A phenylalanine on a strand of the target, a bacterial toxin, stands out at this site, with a proline-containing loop just beyond it and basic side chains nearby. The binder is a 92-residue minibinder that meets this surface mainly with its strands. All structures and binding outcomes here are computed predictions, not measurements.

Target sequence: MAFYWNEDKNKQLKNQRAISFERIVVAIEEGHLIDVFENPNKEKYQNQLIMIVDIDGYAVCVPCVKEDNGDYFLKTLFPSRKYTKVYDLGGNK

Starting binder: DPDEINMEVFVFVRKIGDLLIVVDNLKKGATAFVYVYDEGKLIFKTVATAKKDNDYVPYDVPIDLDDLIKVVVTVTFKGNVETKIQEFRPNQ

Backbone model:
């Protein structure tokens, strides 16, 4: 339901990667969540997953943790040329 | 501490047998060494040096979903060394 994050990391992402967690949340709410994968290590990283989000035709990967209450803690984000091609997003970018 | 290595390692597996490894939060000049083992056999080795602060390096490695996979990431920066390890069987 709700999304939250470390604000210092968010500032770094805005400055260094030109993408914010707020932008990710808006994209998800607009229906642009493409896929989700889990961390395979269920003993140590049981609730860690990665969201693949379409941001203006480019795939952005978002590692996060799903909390017991159903909220998502967003840990980082990075754009992916590979996943842009895999999901056939980047025809217009 | 400006010399501290605060890198983070994320590991995910796609159903088709792709292992995604991301080393994040690298400081400019930090060097990441990434090793992947399949049932103890080295199947992937790479090195990369971060070109900017808050840099990241992503890798995709084909793996056998039934095997024990071990990912070892070592980062060096200004004489400091930090290692993080993740081990798993994707189909378990």
């Amino acid at each position: 339901m709700a999304f939250y994050w470390n604000e210092d990391k968010n500032k770094q992402l805005k400055n260094q990667r030109a993408i914010s967690f707020e932008r990710i949340v808006v994209a998800i709410e607009e229906g642009h969540l493409i896929d989700v994968f889990e961390n395979p290590n269920k003993e140590k990283y049981q609730n860690q997953l990665i969201m693949i989000v379409d941001i203006d035709g480019y795939a952005v990967c978002v590692p996060c943790v799903k909390e017991d209450n159903g909220d998502y803690f967003l840990k980082t984000l990075f754009p992916s040329r590979k996943y842009t091609k895999v999901y056939d997003l980047g025809g217009n970018k | 501490d400006p010399d501290e290595i605060n890198m983070e390692v994320f590991v995910f597996v796609r159903k088709i047998g792709d292992l995604l490894i991301v080393v994040d939060n690298l400081k400019k000049g930090a060097t990441a060494f990434v090793y992947v083992y399949d049932e103890g056999k080295l199947i992937f080795k790479t090195v990369a040096t971060a070109k900017k602060d808050n840099d990241y390096v992503p890798y995709d490695v084909p793996i056998d979903l039934d095997d024990l996979i071990k990912v070892v990431v070592t980062v060096t920066f200004k004489g400091n060394v930090e290692t993080k390890i993740q081990e798993f069987r994707p189909n378990q």

Edits are always to the binder, and each mutant is made from the incumbent, the best design so far.

## Mutant 1

Val13Pro changes a first-strand residue resting on target Pro40, and Ile63Val a loop residue without steady target contact. Benchmarked against the incumbent, the mutant ranks far lower for predicted binding. No reliable pose emerges. Proline may disrupt the strand, though neither edit is isolated.

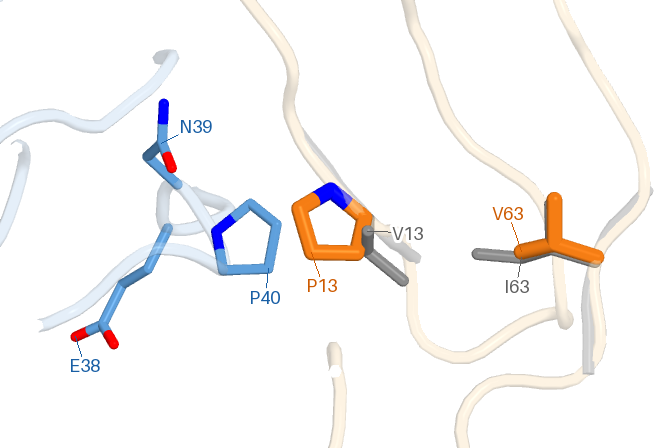
Val13Pro and Ile63Val laid onto the earlier pose near target Glu38, Asn39 and Pro40, with old side chains gray, new ones orange and target residues blue. Only one of the repeated predictions is pictured each time, with dashes for its possible hydrogen bonds; a bond that most other predictions lack is treated as absent in the text.

## Mutant 2

Val13Ile alters the contact with target Pro40, while Arg14Asp replaces an arginine lying against target Phe37 and Tyr83. The pair makes the predicted interaction stronger and is carried forward. Both positions keep their partners, and binder Lys15 now reaches target Phe37. Asp14 adds a salt bridge to target Lys82 and a hydrogen bond to Tyr83. An acid plausibly suits that lysine better than arginine does, though Ile13 may also contribute.

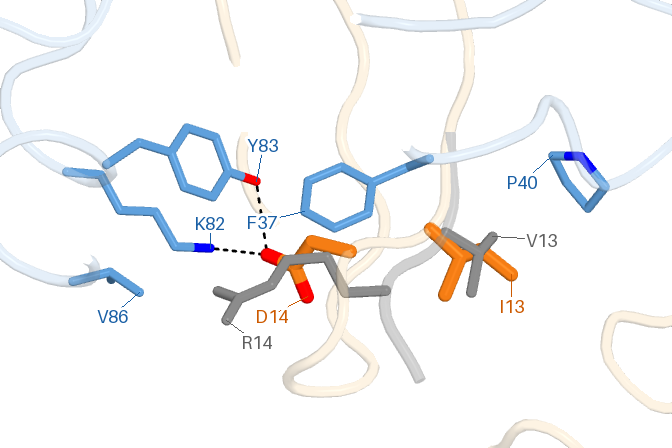
Arg14Asp and Val13Ile with target Phe37, Pro40, Lys82 and Tyr83.

## Mutant 3

Lys15Ser shortens a loop residue touching target Phe37. The edit is about binding-neutral in the prediction and is not kept. Serine still meets the ring, so that contact apparently needs no long side chain.

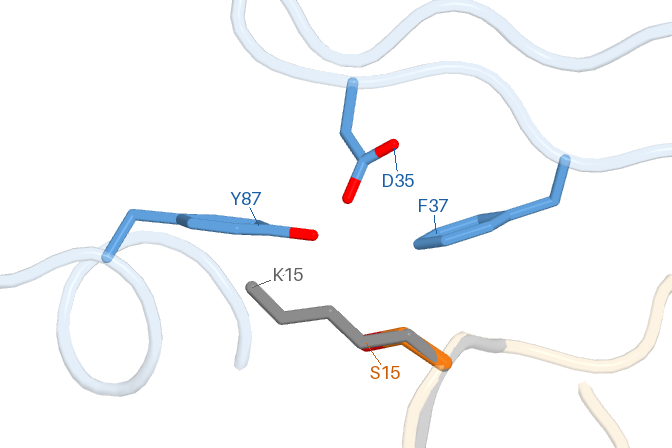
Lys15Ser with target Asp35, Phe37 and Tyr87.

## Mutant 4

Gln86Val and Phe88Leu alter the seventh strand, where the glutamine hydrogen-bonds to target Asn39 and leans on Tyr45, and the phenylalanine covers target Pro40 and Asn41. Predicted standing: the pair greatly underperforms the incumbent. Binder Val86 loses the hydrogen bond, Leu88 retains only target Pro40, and first-strand packing thins. The smaller side chains probably support this target loop poorly.

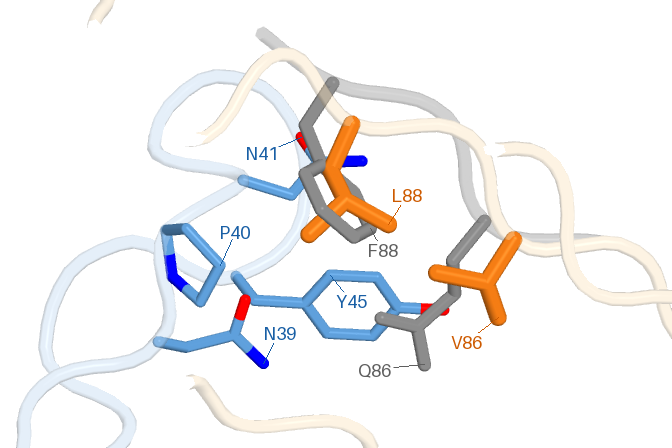
Phe88Leu and Gln86Val with target Asn39, Pro40, Asn41 and Tyr45.

## Mutant 5

Pro58Val replaces a fifth-strand proline that has no lasting target contact. The computed verdict is an improved binder, which becomes the incumbent. Val58 settles against target Phe78. The gain may come from this hydrophobic contact, from a more regular strand without proline, or both.

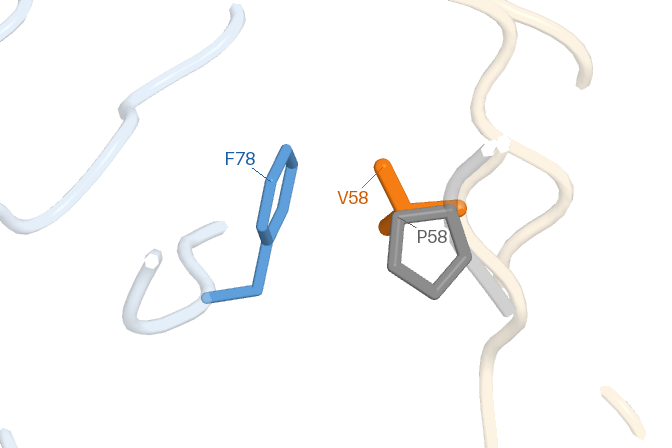
Pro58Val with target Phe78.

## Mutant 6

Lys15Glu reverses a charge that now pairs with target Asp35 beside Phe37, and Asp60Glu lengthens a fifth-strand acid paired with target Lys82. Against the incumbent, the mutant ranks lower for predicted binding. Glu15 gains a hydrogen bond to target Tyr87 but sits near the like charge of Asp35, while Glu60 merely touches target Lys82. Repulsion and the lost salt bridges are likely costs.

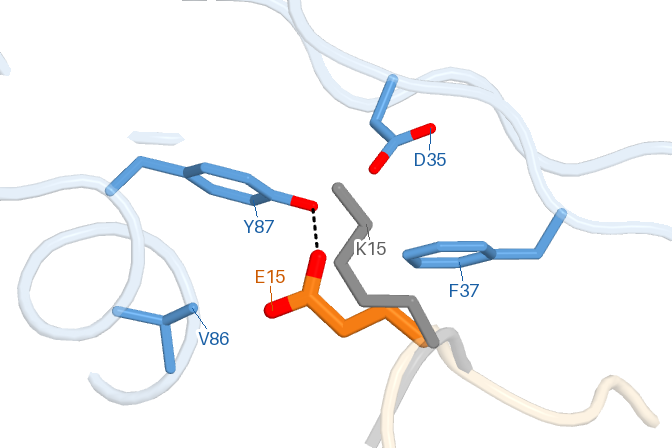
Lys15Glu with target Asp35, Phe37, Val86 and Tyr87.

## Mutant 7

Phe12Gln removes a first-strand ring nestled among target Phe37, Glu38, Asn39, Gln48, Leu49, Ile50 and Pro63; Val58Ile enlarges the residue on target Phe78. Together they make the modelled interaction much weaker. Gln12 hydrogen-bonds to the backbone of target Asn39 but no longer reaches Gln48, Leu49 or Pro63. Since Ile58 keeps its contact, poorer filling of this largely hydrophobic patch is the likelier cause.

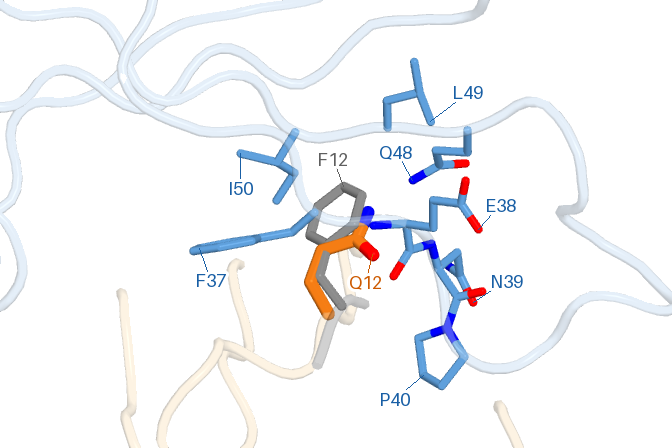
Phe12Gln with target Phe37, Asn39, Gln48, Leu49 and Ile50.

## Mutant 8

Asp18Tyr replaces a second-strand acid paired with target Lys82, and Glu87Thr a residue whose backbone hydrogen-bonds to target Asn41. The pair is predicted to be roughly binding-neutral and is set aside. Tyr18 only grazes the lysine, Thr87 keeps the backbone bond, and binder Ile13 gains one with target Glu38. The salt bridge seems dispensable, or its loss is offset.

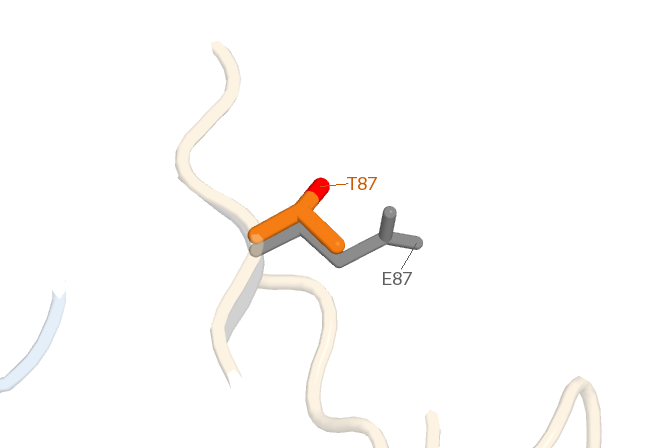
Glu87Thr, with no target residue close enough to draw.

## Mutant 9

Val58Ala trims the residue on target Phe78, and Asp60Thr removes a charge partner of target Lys82. In predicted standing, the set about matches the incumbent, which stays. Ala58 still touches the ring, and Thr60 hydrogen-bonds to the lysine, perhaps standing in for the salt bridge.

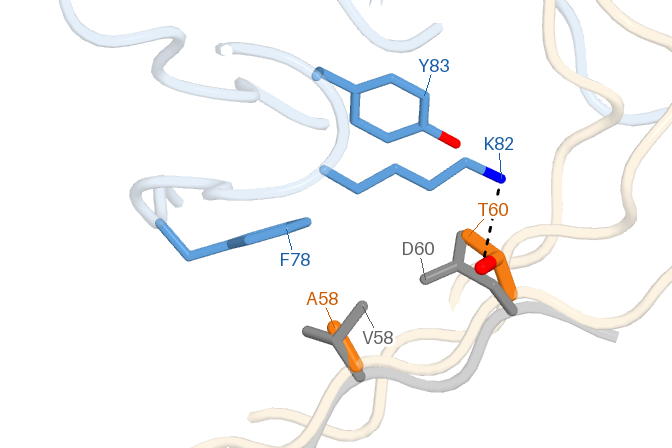
Asp60Thr and Val58Ala with target Phe78, Lys82 and Tyr83.

## Mutant 10

Ile16Phe enlarges a loop residue touching target Val86, while Gln86Phe replaces the binder's link to target Asn39 and Tyr45. The computed verdict is an impaired binder. Phe16 keeps its contact and Phe86 lies against target Tyr45, but the hydrogen bond to Asn39 goes, as do neighbouring contacts with target Asn41. A looser hold on that loop may be responsible.

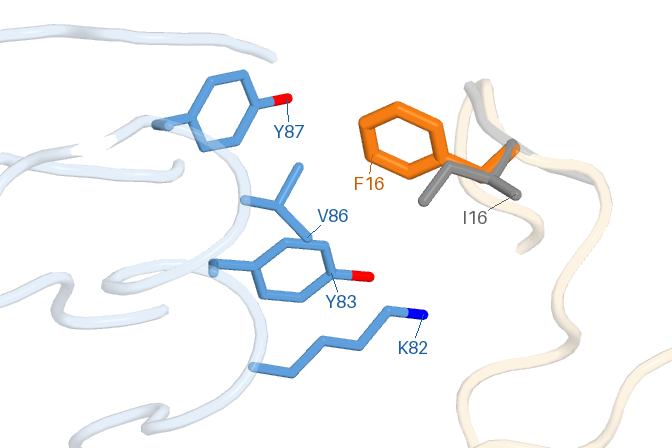
Ile16Phe with target Lys82, Tyr83, Val86 and Tyr87.

## Mutant 11

Asp14Glu extends the acid that meets target Phe37, Lys82 and Tyr83; Phe88Asn removes the ring over target Pro40 and Asn41. Benchmarked against the incumbent, the mutant ranks far lower for predicted binding. Glu14 keeps its polar bonds but leaves target Phe37, and binder Asp18 loses its salt bridge. Asn88 keeps the same neighbours with less nonpolar surface. Either edit could account for the drop.

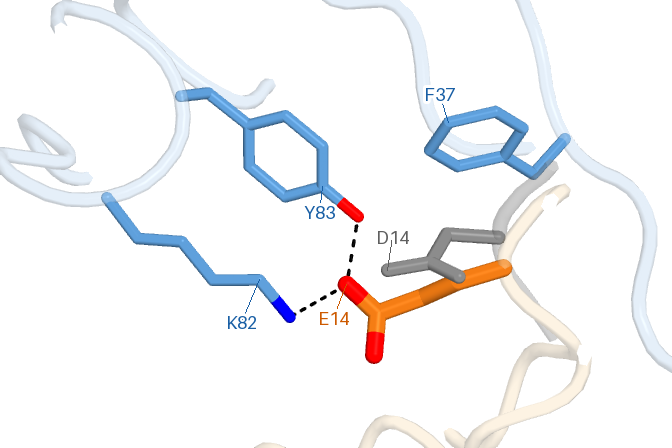
Asp14Glu with target Phe37, Lys82 and Tyr83.

## Mutant 12

Glu8Met replaces a first-strand acid paired with target Lys75, and Val58Phe enlarges the residue on target Phe78. The edits make the predicted interaction weaker. Met8 only brushes the target, whereas Phe58 keeps its contact and binder Leu20 gains packing. The missing salt bridge is a plausible cause, though the bulk of Phe58 may also matter.

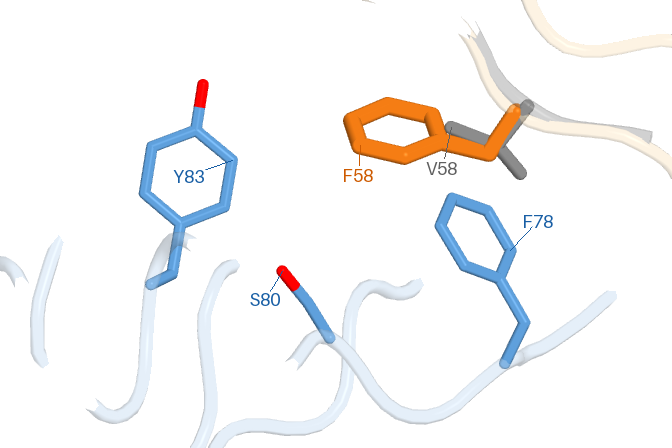
Val58Phe with target Phe78, Ser80 and Tyr83.

## Mutant 13

Val11Glu changes a first-strand residue that rests on target Pro40 and bonds through its backbone to Asn39; Val58Phe again alters the contact with target Phe78. The pair is a large loss for predicted binding. Both positions keep their contacts, but binder Glu87 loses its backbone bond to target Asn41. Charge beside the proline may be costly; the contacts alone hardly explain so large a fall.

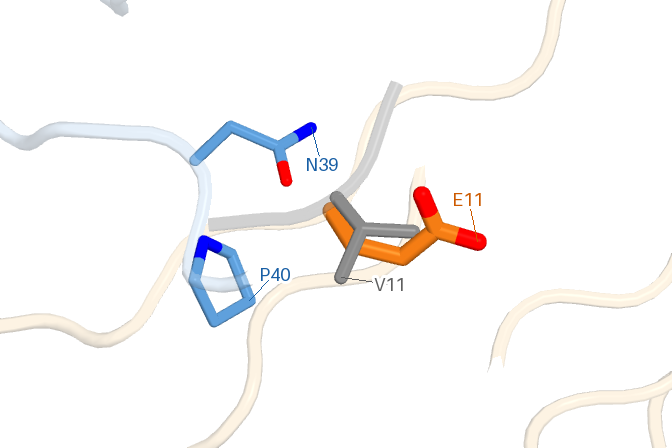
Val11Glu with target Asn39 and Pro40.

## Mutant 14

Val11Leu enlarges the residue at target Asn39 and Pro40, and Val22Phe a second-strand residue on target Phe78. Predicted standing: far behind the incumbent. Leu11 keeps its contacts and Phe22 spreads to target Pro63 and Thr76. However, binder Phe12 leaves target Phe37, and the seventh strand loses its hydrogen bonds to target Asn39 and Asn41. The added bulk may lever the binder out of place.

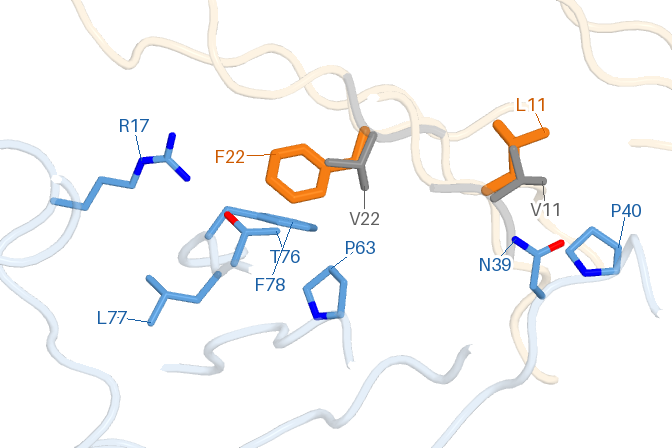
Val22Phe and Val11Leu with target Asn39, Pro40, Pro63, Thr76 and Phe78.

## Mutant 15

Lys15Ser removes the lysine at target Asp35 and Phe37, and Lys45Glu reverses a fourth-strand charge with no steady target contact. The computed verdict is an improved binder, and both edits are kept. Ser15 touches target Phe37 without the salt bridge, and Glu45 finds no partner, so the contacts do not explain the gain. Lys15Ser alone is neutral on an earlier incumbent, which hints at a role for Glu45, perhaps through overall charge.

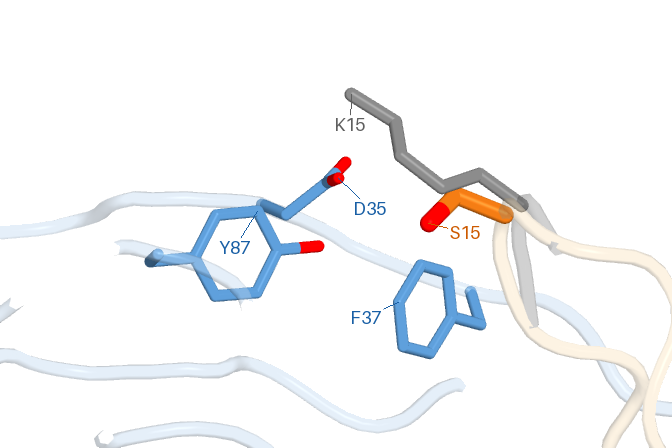
Lys15Ser with target Asp35, Phe37 and Tyr87.

## Mutant 16

Gln86Phe, now alone, replaces the glutamine at target Asn39 and Tyr45. Against the incumbent, it ranks lower for predicted binding. The ring meets target Tyr45 but cannot supply the hydrogen bond to Asn39. Valine also loses that bond in mutant 4, suggesting that the amide matters here.

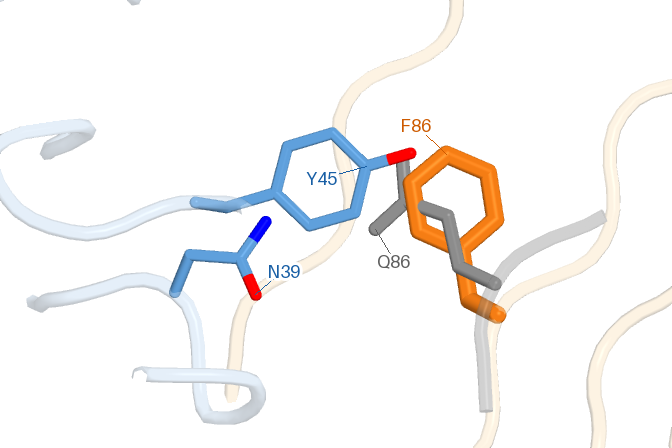
Gln86Phe with target Asn39 and Tyr45.

## Mutant 17

Thr76Ile changes a residue on the binder's sixth strand without persistent target contact. It makes the predicted interaction neither appreciably stronger nor weaker and is not kept. Isoleucine finds no partner either, which probably explains the indifference.

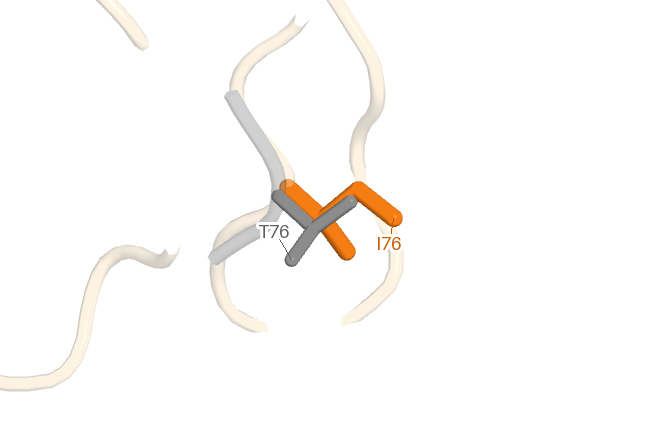
Thr76Ile, with no target residue close enough to draw.

## What the target wants

The best design is mutant 15, carrying Val13Ile, Arg14Asp, Lys15Ser, Lys45Glu and Pro58Val. It ranks far above the start for predicted binding, with a confidently modelled interface.

Final binder: DPDEINMEVFVFIDSIGDLLIVVDNLKKGATAFVYVYDEGKLIFETVATAKKDNDYVVYDVPIDLDDLIKVVVTVTFKGNVETKIQEFRPNQ

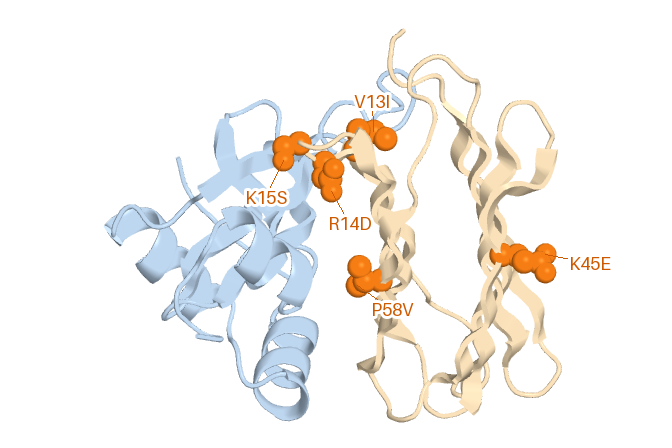
The final complex, with the target pale blue, the binder pale orange and side chains that differ from the start as orange spheres.

The predictions favor a hydrophobic centre, with binder Phe12 in the patch around target Phe37, Ile50 and Pro63, and the untested binder Phe10 alongside. Binder Val11, Ile13 and Phe88 enclose target Pro40, while the amide of Gln86 holds target Asn39. Target Phe78 is well served by modest nonpolar side chains at binder positions 22 and 58.

Around this centre, they favor acids facing basic residues: binder Asp14 at target Lys82, Glu8 at target Lys75, and the untested Asp24 at target Lys9 and Arg17. Binder positions 18 and 60 appear more tolerant.

They disfavor proline at binder position 13, an acid at 15, polar replacements at 11, 12 or 88, extra bulk at 11 and 22 together, and a nonpolar residue at 86. Of these warnings, only the last has support from an isolated edit; the others are inferred from pairs.